Researcher: The target is a hemerythrin-like domain-containing protein from an unclassified Microbulbifer.

Target sequence: MDQDIKSQLRIIFRKSEEVFGAENSLGTPDLLPFCNSILELYKAASDMHMEFEEAFIEDFDIHKECTWELAQVCMYHLRLPKYKTHLEKRLKEARSAPDWRAIPVIEHILNAYEDPWKDKEMFYDTNS

Starting minibinder: SSKIKYPPVKKEDILDALKQLKRGYLTPEQKKLLKEIKKAAEEWDEVPSPEQIRKVISLLKEYKKKVKLEMKKGLIEELIKALEYMLQ

The predicted pose of the binder on its target:
Amino acid sequence: MDQDIKSQLRIIFRKSEEVFGAENSLGTPDLLPFCNSILELYKAASDMHMEFEEAFIEDFDIHKECTWELAQVCMYHLRLPKYKTHLEKRLKEARSAPDWRAIPVIEHILNAYEDPWKDKEMFYDTNS
Amino acid sequence: SSKIKYPPVKKEDILDALKQLKRGYLTPEQKKLLKEIKKAAEEWDEVPSPEQIRKVISLLKEYKKKVKLEMKKGLIEELIKALEYMLQ
């Protein structure tokens, strides 16, 4: 890889927010090309999957550049196990604090690992 | 969960939640409702009256009707629960 994986992911996160937040956006379907770019990068960088785990964890805790919607659809496909475990820990912490703002975000990203994923049709239903 | 005990909601907590709800795609109607919620929250005294709290709850319920993404609905629901806890 000619560029650091984490730097490439952060560029994708920021570009996706620009497109998703644009006035002419179609909503969550506009995130699919960015999700696909991340999936292609993941497949191409098979020896660097830990960097993907770290990038998503650091984004959740520090950078906050990835929209929660993009995180959901990415995890539906990637199912990153360390990210999942990290979010489960953060959910316990959010419930204990309590941090009512974090609870539904974490719950819905974790739901993307489950069957059914409640928001799947918002990304993949062309009639919505 | 129904077992969560909520801290008192401050004006700034509402404004921060609105920043999060404004991220990404918004229809013009959603933008209008979020501006109304912001205006209602900005009118809060340091200790809001029950009437001020109920106004924000009512607007959040109207906004929730316009939201289809379950994740955003969840955030709105938690904010409403925290506000309702203040009225008890």

Modeller: All the structures and binding outcomes discussed here are computed predictions, not measurements.

Researcher: What does L69H do to the starting design?

Modeller: Predicted affinity decreases sharply, so the starting design stays as the parent. The binder's Leu69 lies in a loop, against target Glu69, Asp119 and Met122. Histidine keeps the latter two contacts and hydrogen bonds to Asp119, but leaves Glu69, which forms a salt bridge with binder Arg23. The new polar contacts apparently cannot replace the fit of a nonpolar leucine.

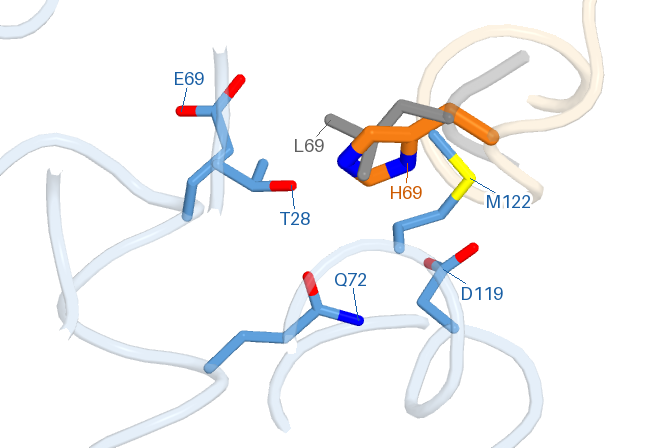
L69H beside target Glu69, Asp119 and Met122, with the old side chain in gray, the new one in orange and target residues in blue. Each close-up shows one of several predicted models, with close polar atoms joined by dashes; the text goes by what most predictions agree on, which may be fewer bonds.

Researcher: And E70Q, at the start of the binder's fourth helix?

Modeller: It is predicted to be tolerated, with no gain, and the parent keeps Glu70. That residue hydrogen bonds through its backbone to target His108 and Asp119. Glutamine loses the His108 bond but retains the bond and packing with Asp119, so the negative charge seems dispensable.

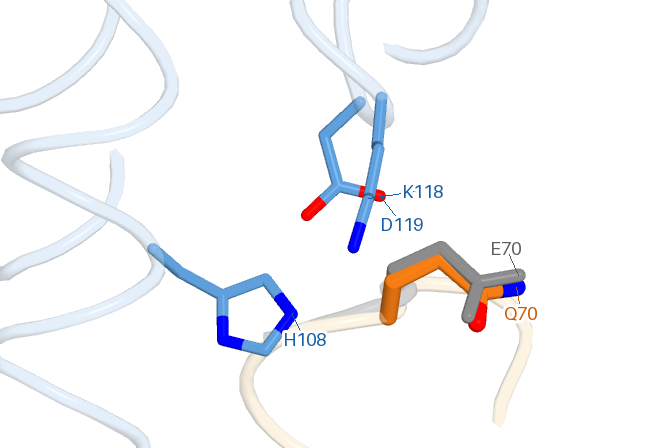
E70Q with target His108, Lys118 and Asp119.

Researcher: What about E70G at the same position?

Modeller: The modelled interface deteriorates, and the substitution is dropped. Glycine keeps the backbone bond to target His108 but loses both interactions with Asp119. Binder Leu69 also parts from Asp119, and binder Met71 from target Val105. Glycine's flexibility may loosen this whole stretch.

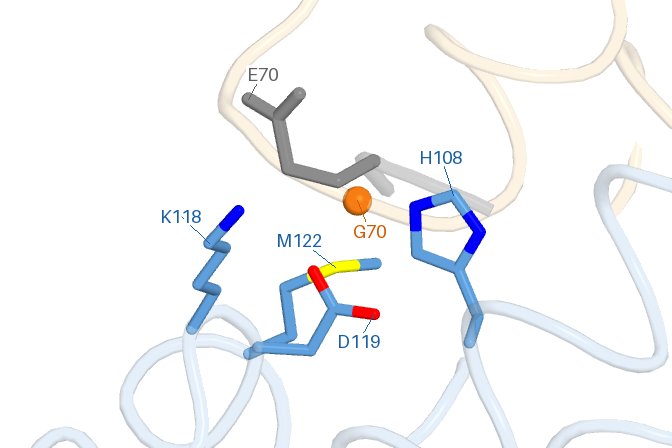
E70G near target His108, Asp119 and Met122.

Researcher: How does K72Y, in the same helix, fare?

Modeller: Predicted affinity increases, and this design becomes the parent. The binder's Lys72 only grazes target Glu69, despite their opposite charges, whereas tyrosine rests against it and forms a hydrogen bond. Binder Arg23 and Gly24 also gain contacts with target Phe20, though binder Leu69 loses Glu69. Tyrosine probably helps by offering a packing surface and a hydrogen bonding group together.

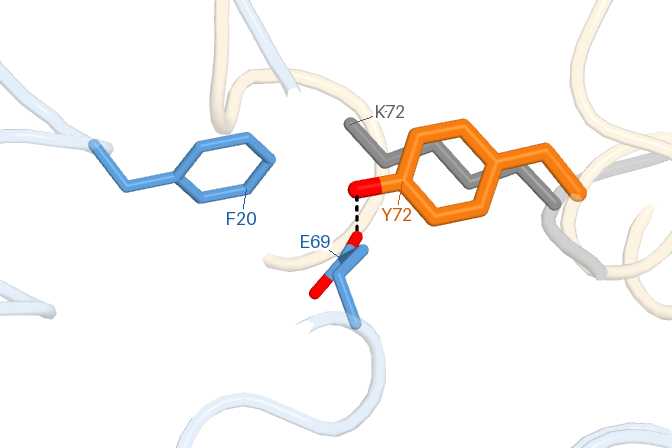
K72Y with target Phe20 and Glu69.

Researcher: What happens with M71W, next door?

Modeller: It is predicted to be severely damaging, so the parent stands. The binder's Met71 nestles among target Trp68, Glu69, Val105 and His108, with its backbone bonded to Asp119. With tryptophan, the binder has no reliable placement on the target. A plausible reading is that the rigid double ring cannot fit a space that suits a slender, flexible chain.

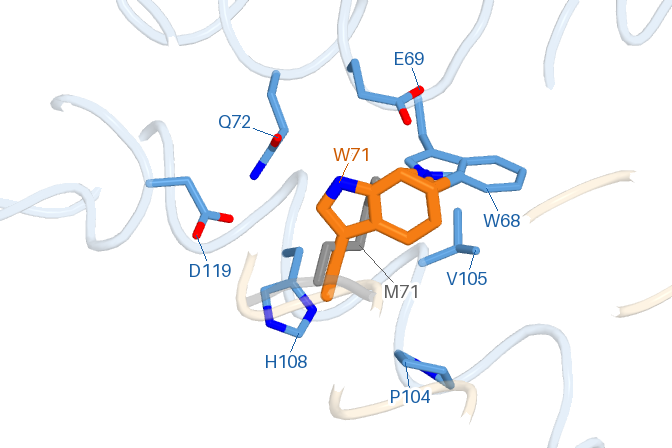
M71W among target Trp68, Glu69, Val105, His108 and Asp119.

Researcher: Suppose D16A, R23H and L69K come together.

Modeller: The combination is expected to reduce affinity greatly and is discarded. In the parent, Asp16 in the first helix and Arg23 in the following loop form salt bridges with target Arg101 and Glu17, respectively, while Leu69 meets target Asp119 and Met122. The variant gives no dependable complex. Removing two charge pairs and putting a charge in place of leucine could all contribute, but this trial cannot separate them.

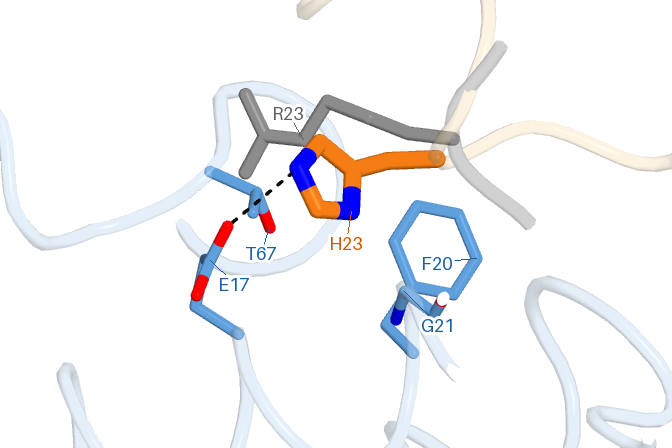
R23H near target Glu17, Phe20 and Thr67.

Researcher: And E70S with Y72N and A82G, all in the fourth helix?

Modeller: Predicted affinity decreases steeply, and none is kept. The parent's Glu70 touches target Lys118 and Asp119, its Tyr72 bonds to target Glu69, and its Ala82 lies against target Trp100. The variant's position is too uncertain to assign contacts. Each replacement is smaller, and glycine tends to destabilize helices, so lost packing or a looser helix may be responsible.

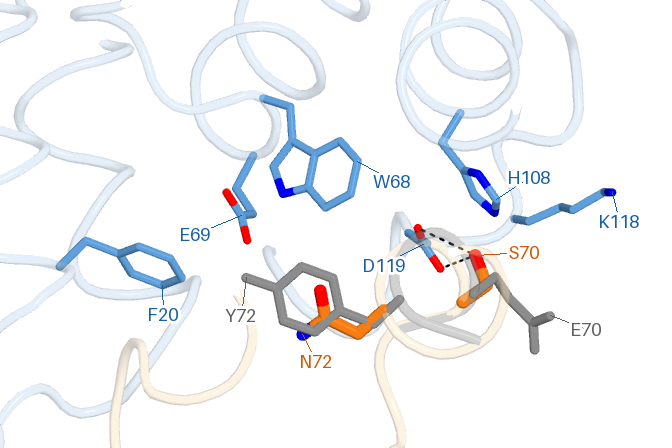
E70S and Y72N with target Glu69, His108, Lys118 and Asp119.

Researcher: What does L75M do, a helical turn beyond the binder's Met71?

Modeller: The modelled interface improves, and Met75 enters the parent. Leucine here contacts target Trp100 and Pro104. Methionine keeps Pro104 and exchanges Trp100 for Trp68 and Val105. Its unbranched chain may reach more easily into that nonpolar patch, which binder Met71 also uses.

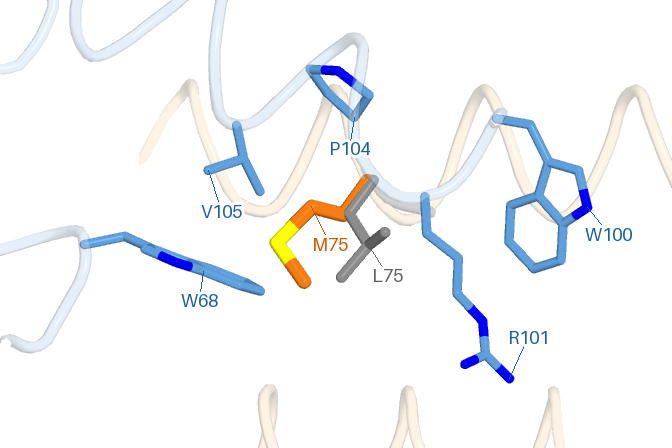
L75M among target Trp68, Trp100, Pro104 and Val105.

Researcher: How about Y25K, in the loop after the first helix?

Modeller: Predicted affinity is essentially unchanged, so the parent retains Tyr25. Tyrosine and lysine both lean on target Leu26, which suggests that lysine's hydrocarbon stem serves about as well as a ring here.

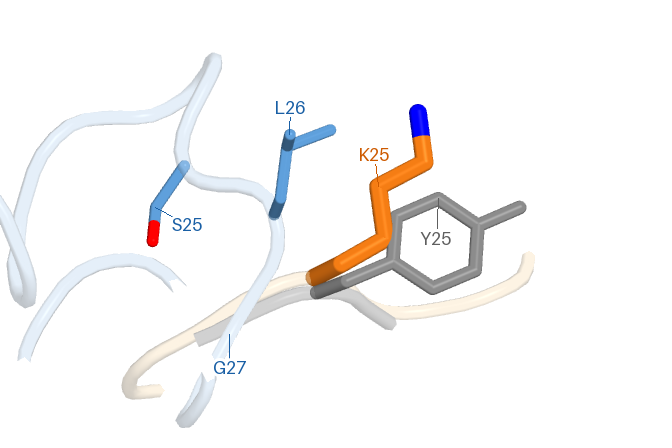
Y25K beside target Ser25, Leu26 and Gly27.

Researcher: What comes of combining I4K, G74A and the reversal M75L?

Modeller: Together they are predicted to be tolerated, without displacing the parent. In the binder's opening loop, Ile4 rests on target Pro98, which lysine only brushes. Binder Ala74, like the glycine before it, hardly reaches the target. Binder Leu75 keeps target Trp68 and Pro104 and trades Val105 for Trp100 and Arg101. Since methionine beats leucine as a single substitution, the other two might offset the reversal, but the contacts do not settle this.

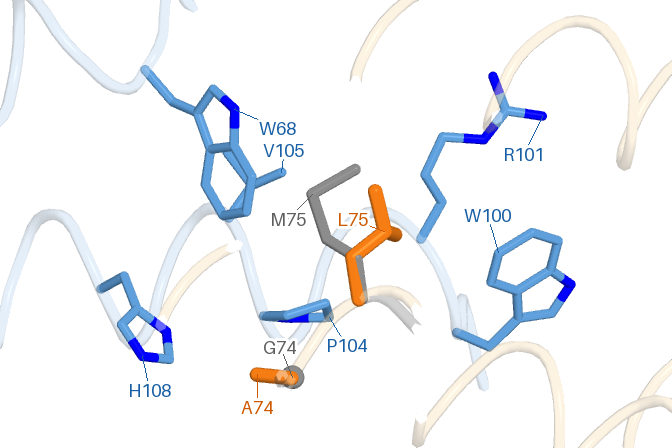
M75L and G74A with target Trp68, Trp100, Arg101, Pro104 and His108.

Researcher: And P7A, also in the opening loop?

Modeller: This is expected to reduce affinity, so proline stays. The parent's Pro7 sits against target Pro98 and Trp100, whereas alanine makes no lasting contact. The proline ring probably supplies both nonpolar surface and a restraint on the loop's shape.

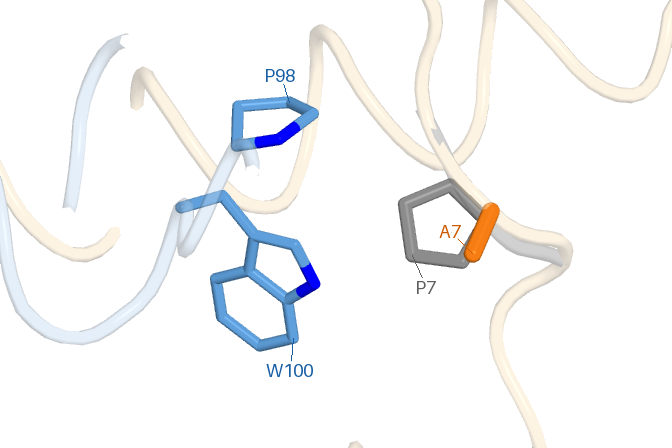
P7A next to target Pro98 and Trp100.

Researcher: What is the effect of D16E in the first helix?

Modeller: Predicted affinity holds about level, and the parent is unchanged. The binder's Asp16 forms a salt bridge with target Arg101, while the longer glutamate simply lies against that arginine. This particular bridge seems not to be essential when contact remains.

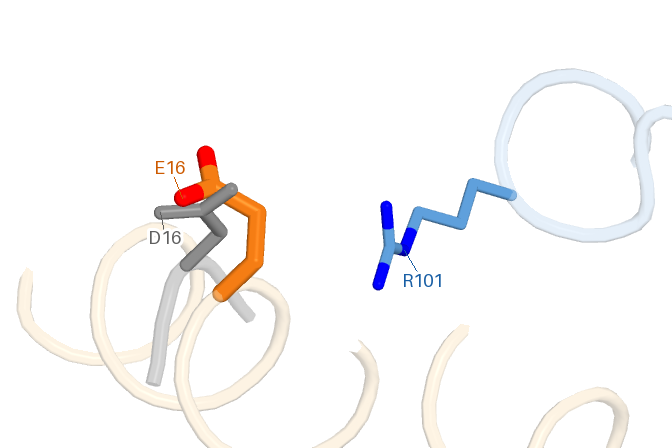
D16E with target Arg101.

Researcher: Back in the loop before the fourth helix, what does L69Y do?

Modeller: It is predicted to be damaging and is not carried forward. The binder's Leu69 contacts target Asp119 and Met122, and tyrosine shifts to Glu121 and Met122. Its binder neighbours lose packing too, Lys68 with Met122 and Glu70 with Asp119. The larger ring may disturb how the loop seats.

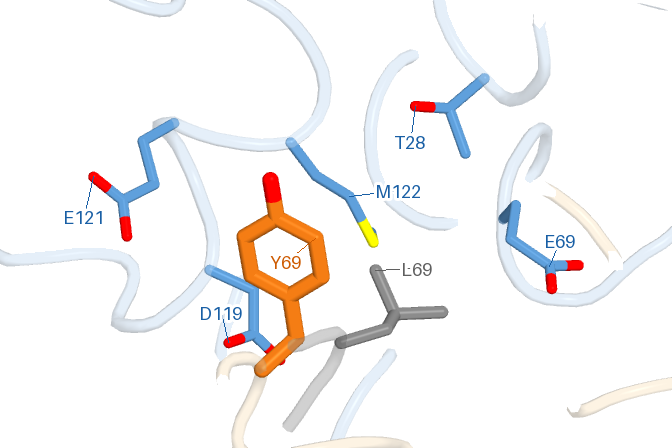
L69Y near target Asp119, Glu121 and Met122.

Researcher: How does M71P compare with the parent?

Modeller: The modelled interface deteriorates drastically, and methionine is retained. No credible bound arrangement emerges. Proline is probably too short to fill the space among target Trp68, Glu69, Val105 and His108. It also lacks a backbone amide hydrogen, which could cost the bond to target Asp119.

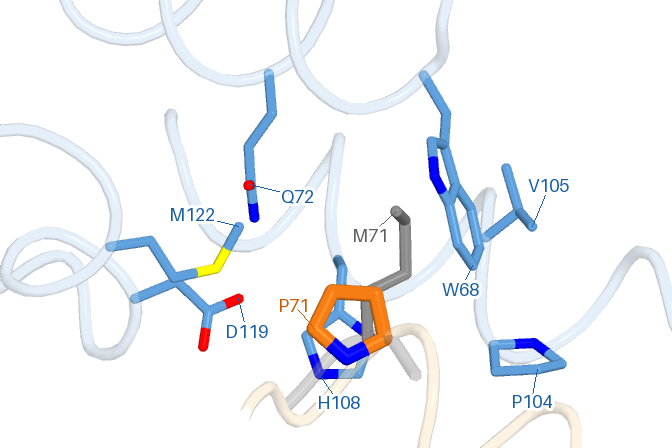
M71P with target Trp68, Val105, His108 and Asp119.

Researcher: And M71R?

Modeller: Predicted affinity decreases by a wide margin, leaving the parent in place. Arginine is long and flexible like methionine, yet the binder cannot be placed with confidence. Its bulky, charged tip is presumably ill suited to the space beside target Trp68 and Val105, even with acidic residues nearby.

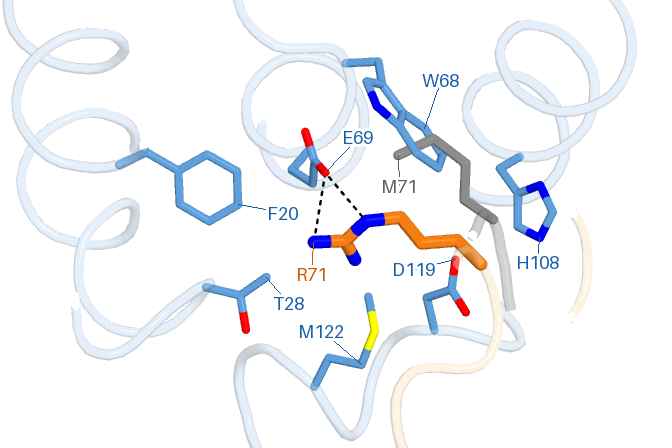
M71R among target Trp68, Glu69, His108 and Asp119.

Researcher: What about M75Y, further along that helix?

Modeller: The substitution is predicted to be neutral, and the parent keeps Met75. Tyrosine preserves contact with target Trp68 and Pro104, loses Val105 and adds Trp100 and Arg101. Meanwhile, binder Tyr72 shifts its packing from target Glu69 to Trp68. Position 75 appears to have room for an aromatic ring, without benefiting from it.

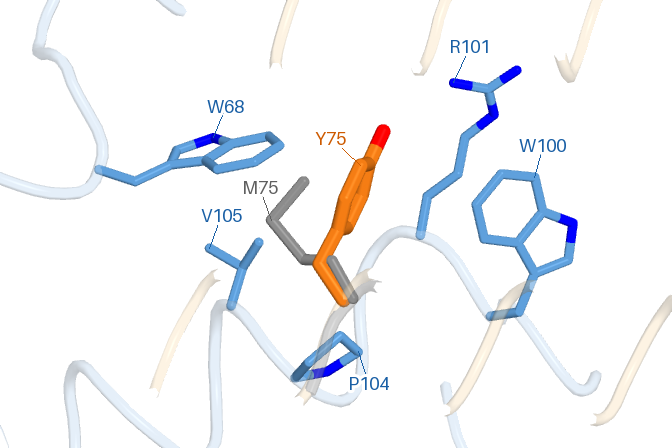
M75Y with target Trp68, Trp100, Arg101 and Pro104.

Researcher: What happens with D13E, A17V and Q20R, all in the first helix?

Modeller: The set is expected to enhance affinity, and all three join the parent. The binder's Ala17 has no consistent contact, whereas valine reaches target Trp100 and Arg101. Binder Glu13 touches the same pair, as aspartate does, but without the salt bridge to Arg101. Binder Arg20 keeps glutamine's contact with target Trp68, and binder Val9 gains one with Trp100. Fuller packing around Trp100 is a likely explanation, though no single substitution can take the credit.

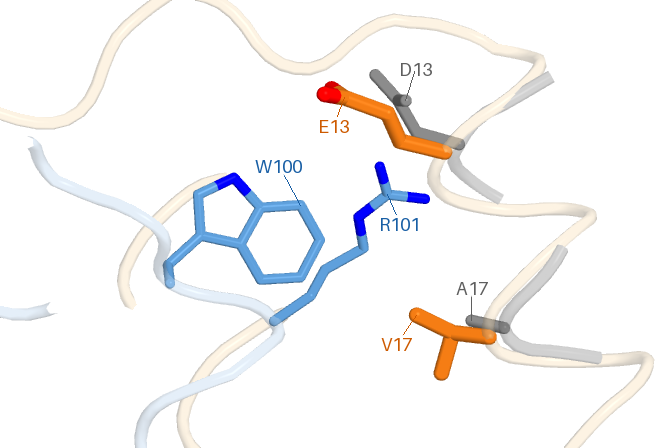
D13E and A17V beside target Trp100 and Arg101.

Researcher: How do L69Y, M75L and E78T fare together?

Modeller: The modelled interface deteriorates, so the set is rejected. Here binder Tyr69 keeps leucine's partners, adds target Thr28, Glu69 and Phe123, and hydrogen bonds to target Gln72. In the fourth helix, however, Leu75 swaps target Trp68 for Arg101, Thr78 lacks glutamate's contact with target Ile103, and Met71 loses target Glu69 and Val105. Those losses may outweigh the tyrosine's additions, but the individual effects are unresolved.

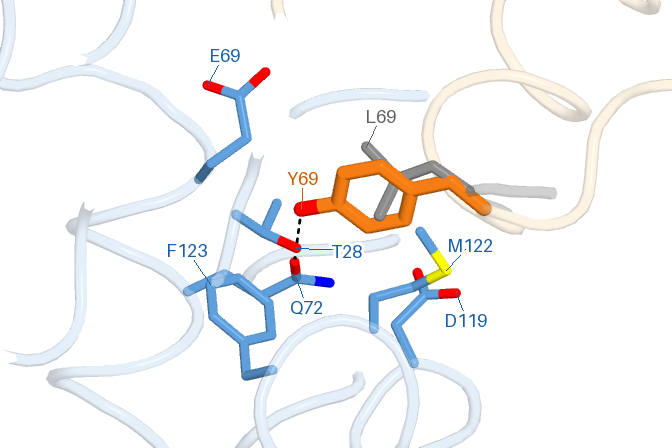
L69Y among target Thr28, Glu69, Gln72, Asp119, Met122 and Phe123.

Researcher: And M71H with Y72R and E78G?

Modeller: They are predicted to be highly damaging, and the parent is kept. No trustworthy complex results. The substitutions alter the binder's Met71 anchor, its Tyr72 pairing with target Glu69, and its Glu78 packing against target Trp100, Ile103 and Pro104. Losing methionine might suffice, judging by the single substitutions there, but histidine's own effect is not isolated.

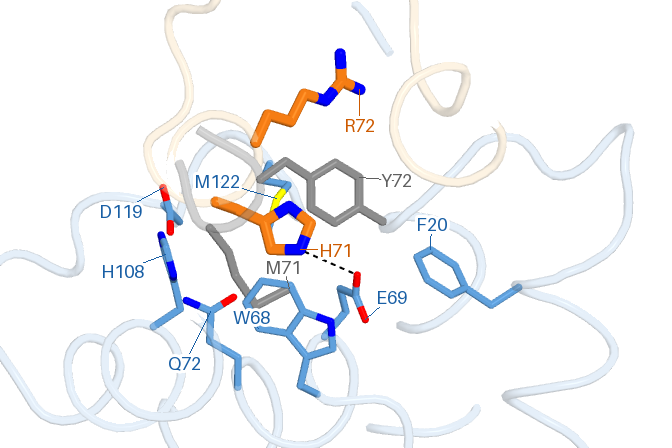
M71H and Y72R with target Trp68, Glu69, His108 and Asp119.

Researcher: Which design comes out best overall?

Modeller: The one carrying D13E, A17V, Q20R, K72Y and L75M. Its predicted affinity is far higher than the starting design's, and its interface is modelled with confidence.

Final sequence: SSKIKYPPVKKEEILDVLKRLKRGYLTPEQKKLLKEIKKAAEEWDEVPSPEQIRKVISLLKEYKKKVKLEMYKGMIEELIKALEYMLQ

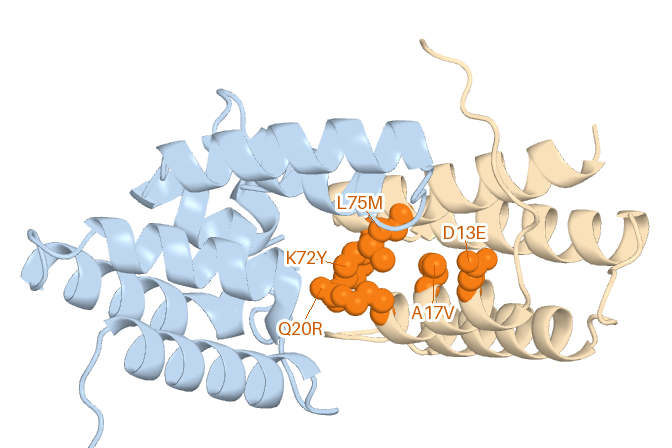
The whole final complex, with the target in pale blue, the binder in pale orange and the side chains that differ from the start as orange spheres.

Researcher: So what does this target want from a binder?

Modeller: Around the start of the binder's fourth helix, the predictions favor a closely fitting set of side chains: leucine at 69 against target Asp119 and Met122, slender methionine at 71 among target Trp68, Val105 and His108, and tyrosine at 72 bonded to target Glu69. The backbone at 70 and 71 holds target Asp119, with either glutamate or glutamine serving at 70. At 75, methionine or tyrosine spans target Trp68 and Pro104.

They also favor surrounding target Trp100 and Arg101 with packing from the binder's opening loop and its first and fourth helices, including Pro7 and, as a group, Glu13, Val17 and Arg20. Binder Asp16 and Arg23 supply salt bridges, although glutamate is tolerated at 16, as is lysine at 25.

The predictions argue against bulky, charged or proline replacements at 71, histidine or tyrosine at 69, glycine at 70 and alanine at 7. An added hydrogen bond does not by itself raise predicted affinity, and seems most useful when the surrounding nonpolar fit is largely preserved.